Substitutions in an antibody Fv against a YopX domain protein

The target is a YopX protein domain-containing protein from Lentisphaerota.

Target sequence: MKKINDKDESPKAVSELNGFKMGDFVKVKDGIKDPDDDKTTIGNWCGRIAEIYDNGIALIKWDSITIRGMNIKNIRKYEKEGFLWGEINLGLYELEKTTPRDNEDDADEEISKILWQCFRKEYFPEYYD

Starting heavy and light chains, each numbered sequentially: VH: EVQLVESGGGLVQPGGSLRLSCAASGFTISRAYIHWVRQAPGKGLEWVASIIPNRGITSYADSVKGRFTISADTSKNTAYLQMNSLRAEDTAVYYCARNALYFLYYWGQGTLVTVSS VL: DIQMTQSPSSLSASVGDRVTITCRASQSIGRKLAWYQQKPGKAPKLLIYSASYLLSGVPSRFSGSRSGTDFTLTISSLQPEDFATYYCQQYYTRLYTFGQGTKVEIK

Folding the sequences together gives this model.
């Protein structure tokens, strides 16, 4: 798990670093644990690089297959906490490039299905009732 | 029930400073995506800053970068916006908002900041 | 920064009218666009996410669509409670930006 410096010296976004570029499809190396929850192993989870920073950290947005495989009880808890469970920050050294197993929009569609089906009463009690 | 309550607004002279508070209840802010959004009188919404406290990730709009600092105190379940070198164009109602995933779903009532001589 | 250009800035309409509001992104943002409704003196309320997904409880007269970087909010038959200001907002990057807003007024 890596800490991010919270001072004004924040890392700057770059389009590529160390052989990785924005949009690359990646897999998390085997055995890696979620830095925000050390009870969850995220090895072999896949996604796309959405941002790369000059300190070697990337923002990865999970693919649809990874999203679909998440435990719904955890997703419900995370969503109530405001946790961004559809993404993660990891070091580039924790990743390896691989071939896509879905299309770019598929993750957004899967997330939207979960929100619509599982959280609509929670998030929308007052809209147009 | 998720609630956000802003405080700390008021009248301040140009060049002055204020610290706004956003007290959260119904959830723990440590993993949340907390935002400040402002609205000048009669104008549209302007996103100002965001923080993910446990990741130490902050972002700022260009209009406030270098002058404003967003922070959180997880022991008090409260986020802050430190506003320095205030200008007349910073006059606005400042809203605190929390995400539902990436969307600004939970909003406070807002606190008015007036920057005037 | 990703600029969101919203039009029109205001419009006048009658109950029952079809209303269309357009938002254009300065670059590709995929489907990562939300629409908000704001009534005077109130905080904004989320209506639509991912360009076209209505929140539960939002009336079906509201719809959203995307064509490339152009996004549209449509109200098929305007109701009295729909007179408000509407904002688009991109969440493609962590540097969120709103459109300028569209005020929908009673004619």
């Amino acid at each position: 798990m890596k800490k991010i410096n919270d001072k004004d010296e924040s890392p700057k976004a770059v389009s590529e670093l160390n052989g990785f570029k924005m949009g690359d499809f990646v897999k998390v190396k085997d055995g890696i644990k979620d830095p925000d929850d050390d009870k969850t192993t995220i090895g072999n989870w896949c996604g796309r690089i959405a941002e790369i920073y000059d300190n070697g950290i990337a923002l990865i947005k999970w693919d649809s297959i990874t999203i679909r495989g998440m435990n719904i009880k955890n997703i419900r808890k995370y969503e109530k906490e405001g946790f961004l469970w559809g993404e993660i920050n990891l070091g580039l050294y924790e990743l390896e490039k691989t071939t896509p197993r879905d299309n770019e929009d598929d993750a957004d569609e899967e997330i939207s299905k979960i929100l619509w089906q599982c959280f609509r009463k929670e998030y929308f009690p007052e809209y147009y009732d | 029930e998720v609630q956000l309550v802003e405080s700390g607004g008021g009248l301040v002279q140009p060049g002055g400073s204020l610290r706004l508070s956003c007290a959260a209840s119904g959830f723990t802010i440590s993993r949340a995506y907390i935002h400040w959004v402002r609205q000048a009188p009669g104008k549209g919404l302007e996103w100002v800053a965001s923080i993910i406290p446990n990741r130490g990730i902050t972002s700022y709009a260009d209009s406030v970068k270098g002058r404003f600092t967003i922070s959180a105190d997880t022991s008090k379940n409260t986020a802050y916006l430190q506003m320095n070198s205030l200008r007349a164009e910073d006059t606005a109602v400042y809203y605190c908002a929390r995400n539902a995933l990436y969307f600004l779903y939970y909003w406070g009532q807002g606190t008015l900041v007036t920057v005037s001589s | 920064d990703i600029q969101m250009t919203q039009s029109p800035s205001s419009l006048s309409a009658s109950v029952g009218d079809r209303v269309t509001i357009t938002c254009r992104a300065s670059q590709s943002i995929g489907r990562k666009l939300a629409w908000y409704q704001q009534k005077p003196g109130k905080a904004p309320k989320l209506l639509i996410y991912s360009a076209s997904y209505l929140l539960s409880g939002v009336p079906s007269r509201f719809s959203g669509s995307r064509s490339g970087t152009d996004f549209t909010l449509t109200i098929s038959s305007l109701q009295p409670e729909d007179f408000a200001t509407y904002y688009c907002q991109q969440y493609y990057t962590r540097l969120y930006t709103f459109g300028q807003g569209t005020k929908v007024e009673i004619k």

All structures and effects here are computed by comparing predicted interfaces, and none is measured.

The first step checks heavy F27Y and heavy N99D in silico, and the pair looks like a large downgrade. Originally, heavy F27 grazes target K80 and E81, while heavy N99 hydrogen-bonds to the backbone of target G82. The variant cannot be placed reliably on the target, so neither substitution can be singled out. The starting sequence remains the working design.

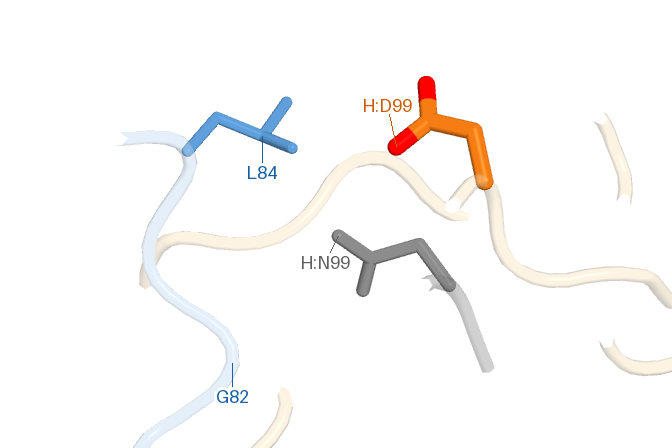
Heavy N99D near target G82 and L84, with the old side chain gray, the new one orange and target residues blue. These views use one predicted model apiece and draw its polar contacts as dashes; some don't hold up in repeat predictions, and the text doesn't count them.

Provided heavy Y33L and heavy I57S are present, the binder's hold is predicted to loosen greatly. Heavy Y33 in CDR-H1 rests against target L84, and heavy I57 in CDR-H2 brushes target N89. Both replacements are smaller and may leave this surface poorly covered, but no dependable complex emerges to show it. Both are dropped.

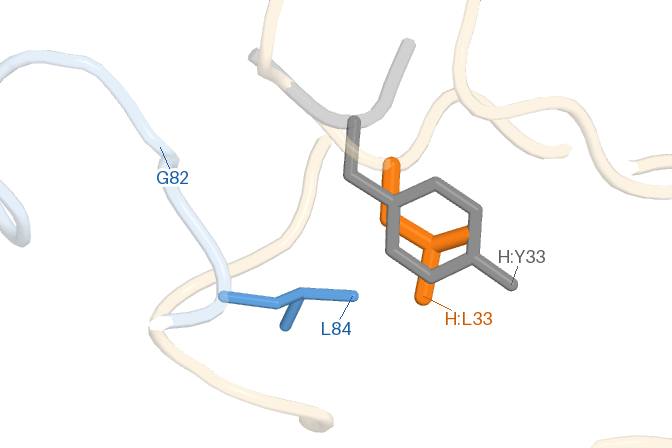
Heavy Y33L near target G82 and L84.

With heavy Y102L introduced in CDR-H3, predicted affinity falls. The tyrosine lies against target L84 and E87 and hydrogen-bonds to E87. Leucine, lacking a hydroxyl, meets target I111 instead, and heavy N99 loses its grip on target G82. The lost hydrogen bonds plausibly explain the decline, and tyrosine stays.

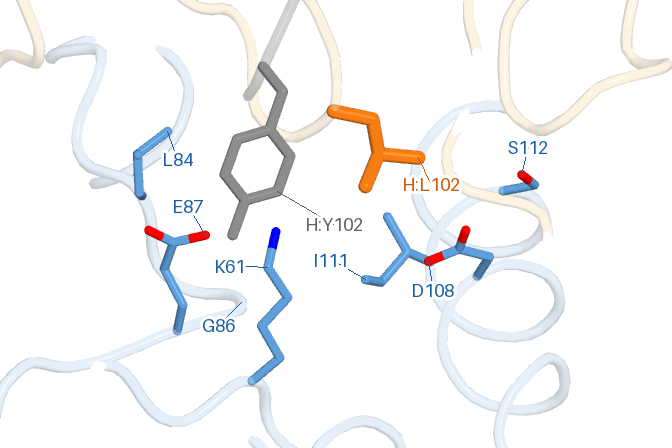
Heavy Y102L among target L84, E87 and I111.

Following heavy L101V, the modelled complex is about equally stable. Like leucine, valine nestles against target W85, I111 and L115 and keeps a backbone hydrogen bond to target E79. This hydrophobic patch apparently accepts either aliphatic side chain. The working design keeps leucine.

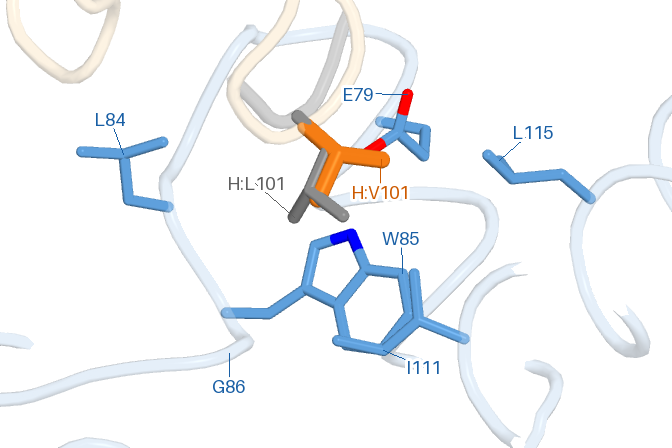
Heavy L101V with target E79, W85, I111 and L115.

Next comes heavy R98N, and predicted affinity is much worse. This CDR-H3 arginine hydrogen-bonds to the backbone of target E79 and K80, near a helix end where exposed carbonyls suit a positive group. Asparagine is short and neutral, and the variant finds no convincing binding position. Arginine's reach and hydrogen-bonding head probably anchor the loop, and it is retained.

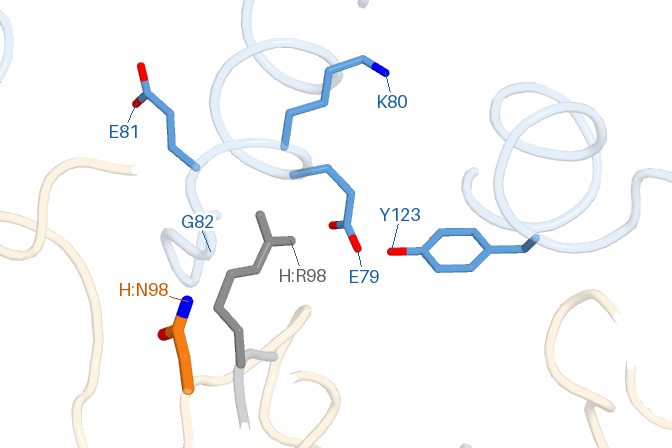
Heavy R98N beside target E79, K80, E81 and G82.

Checked in silico, heavy G56E in CDR-H2 looks like a downgrade. Glycine only skims target I4 and N5, and glutamate makes no lasting contact. Elsewhere, light L46 and S56 lose contacts while light R66 gains a salt bridge to target D105. These changes offer no clear cause, though the loop may need glycine's flexibility. Glycine stays.

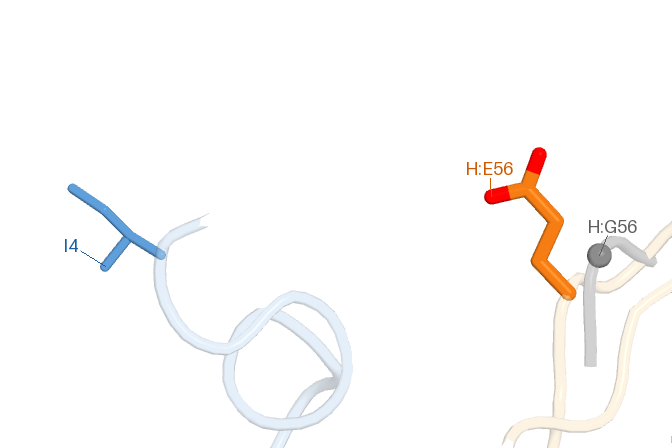
Heavy G56E near target I4.

Provided light K32R and light Y91S are present, the hold is expected to tighten greatly. In CDR-L1, arginine keeps lysine's salt bridge to target D108 and also lies against that residue, though it remains near the positive target K61. Light position 91 in CDR-L3 has no steady contact as either tyrosine or serine.

The binder also shifts. Heavy A32 and Y33 engage target G82 and heavy I57 settles against target N89, while heavy N99 lets go of G82 and heavy L101 of target W85. Arginine's broader head or the room freed by serine could allow a better fit, but their shares cannot be separated. Both enter the working design.

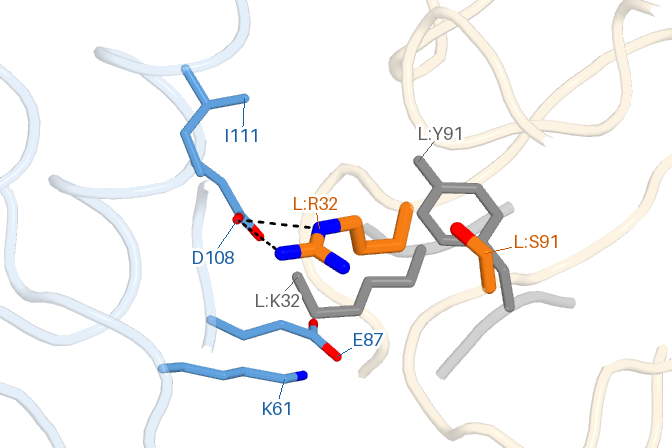
Light K32R and Y91S with target K61, E87, D108 and I111.

With heavy R98K and light L54F introduced, predicted affinity falls sharply. Heavy R98 had bound the backbone of target E79 and K80 and touched G82, whereas light L54 in CDR-L2 merely grazed target W116. The variant yields no trustworthy complex. Since asparagine at heavy 98 also fared badly, lysine is the likelier cause: it keeps the charge but lacks arginine's spread of hydrogen-bond donors. The phenylalanine may contribute too, and neither is kept.

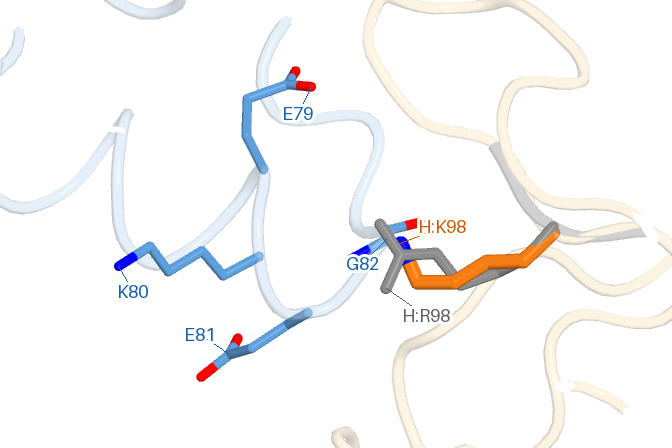
Heavy R98K laid onto the earlier design's pose, beside target E79, K80, E81 and G82.

Following light R32Y and light L54H, the modelled complex is about as stable as before. Tyrosine gives up the salt bridge to target D108 but lies against both D108 and K61, without placing like charges together. Histidine only brushes target F124. Light R31 gains contacts with target D108, while heavy N54 and light Y92 lose hydrogen bonds. Gains and losses seem to cancel, suggesting that light 32 need not be charged. The working design is unchanged.

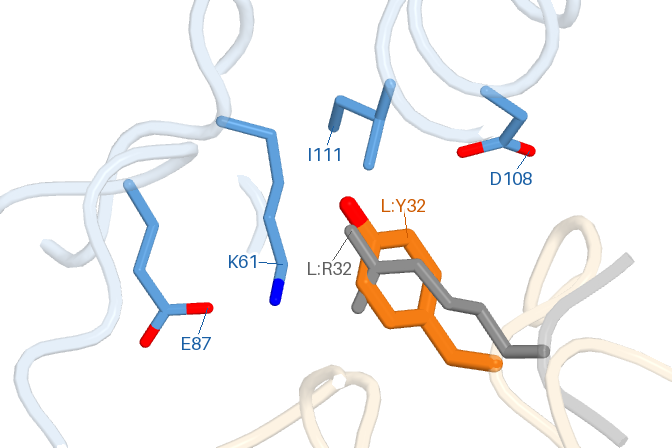
Light R32Y with target K61, E87, D108 and I111.

The next substitution is light L54V, and predicted affinity is maintained. Leucine's faint touch on target W116 disappears, and valine makes no steady contact. The position seems to contribute little, and leucine stays.

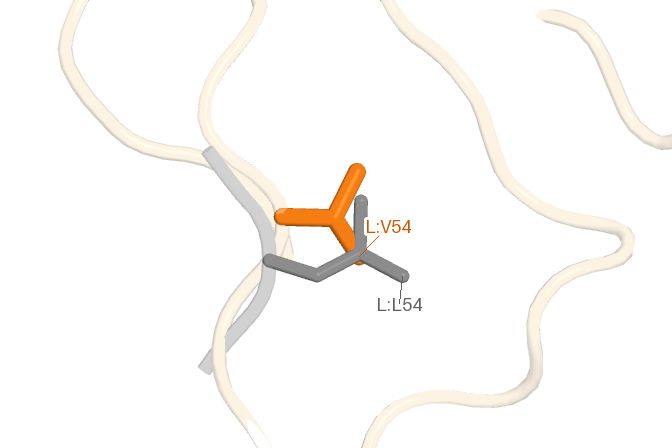
Light L54V, with no target residue close enough to be drawn.

Checked in silico, heavy I57L with heavy Y106L looks like a downgrade. Heavy I57 sat against target N89, which the differently branched leucine only skims. Heavy Y106 in CDR-H3 lay against target Y127, a contact its replacement loses. Light R94 also leaves target L59, E87 and N89 for a salt bridge with E51. The looser fit around N89 may matter, but neither substitution is isolated, and both are dropped.

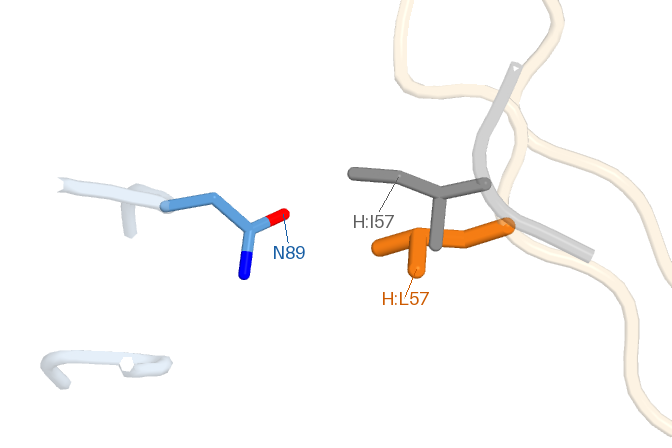
Heavy I57L beside target N89.

Provided light G30T is present, the hold is predicted to tighten. Glycine in CDR-L1 scarcely reaches target D105 and D108. Threonine fits against target E104, D105 and D108 and hydrogen-bonds to D108, while light R31 and Y92 gain contacts on the same acidic helix. A small side chain with a hydroxyl seems to fill a gap and give the carboxylate a partner. It joins the working design.

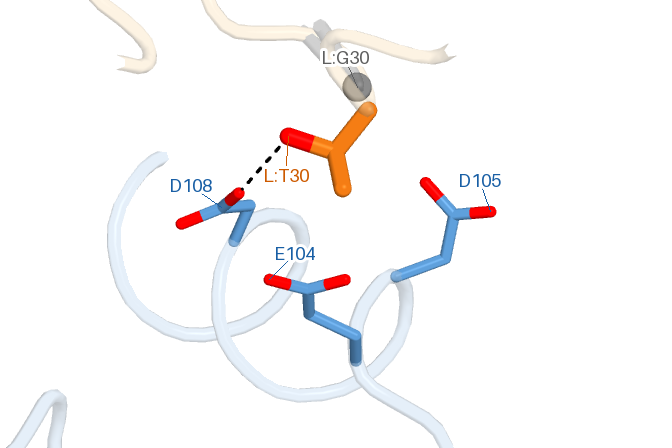
Light G30T against target E104, D105 and D108.

With heavy N99D introduced alone, predicted affinity holds steady. Asparagine, by now bonded again to the backbone of target G82, gives way to an aspartate that leans on target L84. Heavy R55 gains contacts with target D36 and N89, perhaps compensating. This points toward heavy F27Y as the trouble in the first step, although the surrounding design has since changed. Asparagine stays.

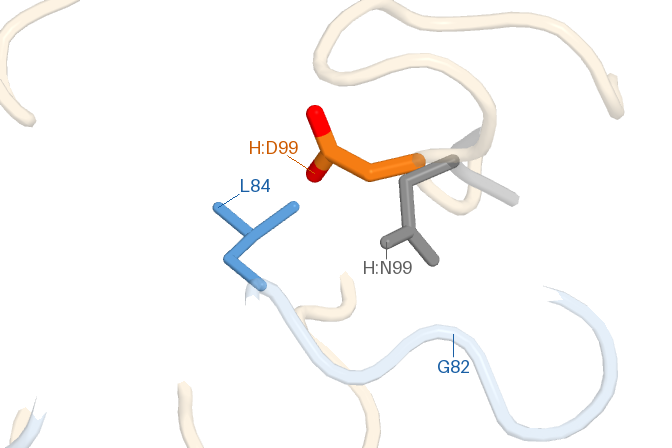
Heavy N99D near target G82 and L84.

Following heavy Y102V, the modelled complex is about equally stable. Tyrosine rests on target L84, whereas valine only grazes L84, I111 and L115, and heavy Y105 and Y106 lose hydrogen bonds to target E126. Leucine was costly here earlier, but tyrosine then had a hydrogen bond to target E87 that it now lacks, so there may be less to lose. Tyrosine is retained.

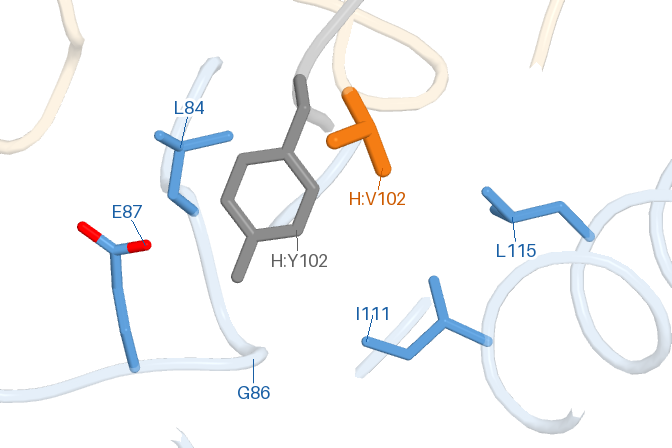
Heavy Y102V among target L84, E87, I111 and L115.

With heavy Y106T, predicted affinity is maintained. Threonine loses tyrosine's hydrogen bond to target E126 and its contact with Y127. Heavy R98 and Y105 form new hydrogen bonds to Y127, though R98 releases target E79. The ring appears dispensable, which casts suspicion on heavy I57L in the earlier pair, without settling it. The working design keeps tyrosine.

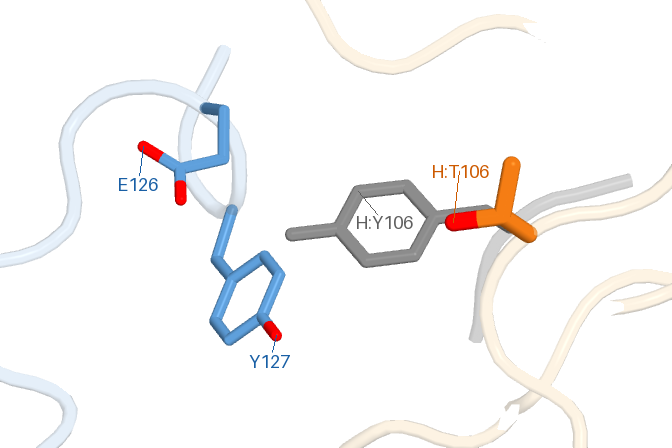
Heavy Y106T near target E126 and Y127.

The best design overall carries light G30T, K32R and Y91S with the original heavy chain. Its interface is confidently modelled, and it is predicted to bind far better than the start.

Final sequences: VH: EVQLVESGGGLVQPGGSLRLSCAASGFTISRAYIHWVRQAPGKGLEWVASIIPNRGITSYADSVKGRFTISADTSKNTAYLQMNSLRAEDTAVYYCARNALYFLYYWGQGTLVTVSS VL: DIQMTQSPSSLSASVGDRVTITCRASQSITRRLAWYQQKPGKAPKLLIYSASYLLSGVPSRFSGSRSGTDFTLTISSLQPEDFATYYCQQSYTRLYTFGQGTKVEIK

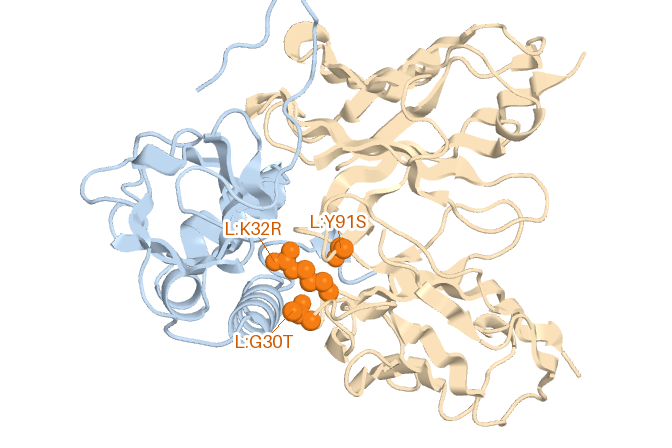
The whole final complex, with the target pale blue, the binder pale orange and side chains that differ from the start as orange spheres.

Against this target, the predictions favor arginine at heavy 98 to bind the backbone of target E79 and K80, and an aliphatic residue at heavy 101 for the hydrophobic patch around target W85 and L115. Heavy Y33 and Y102 cover target L84, while heavy R31, heavy R55 and light R94 pair with target E81, D36 and E87, respectively. Along the acidic helix from target E104 to E109, the favored partners are hydrogen-bond donors and positive groups: threonine at light 30 and arginines at light 31, 32 and 66. Arginine at light 32 is favored together with serine at light 91, and tyrosine at 32 appears tolerable.

The predictions argue against replacing heavy R98, putting glutamate at heavy 56, or using leucine at heavy 102 when tyrosine bonds to target E87. Changes at heavy 27, 33 and 57 call for caution, though they were tried only in pairs. Light 54 and heavy 99 and 106 each accept a single substitution in the later designs, with no predicted gain.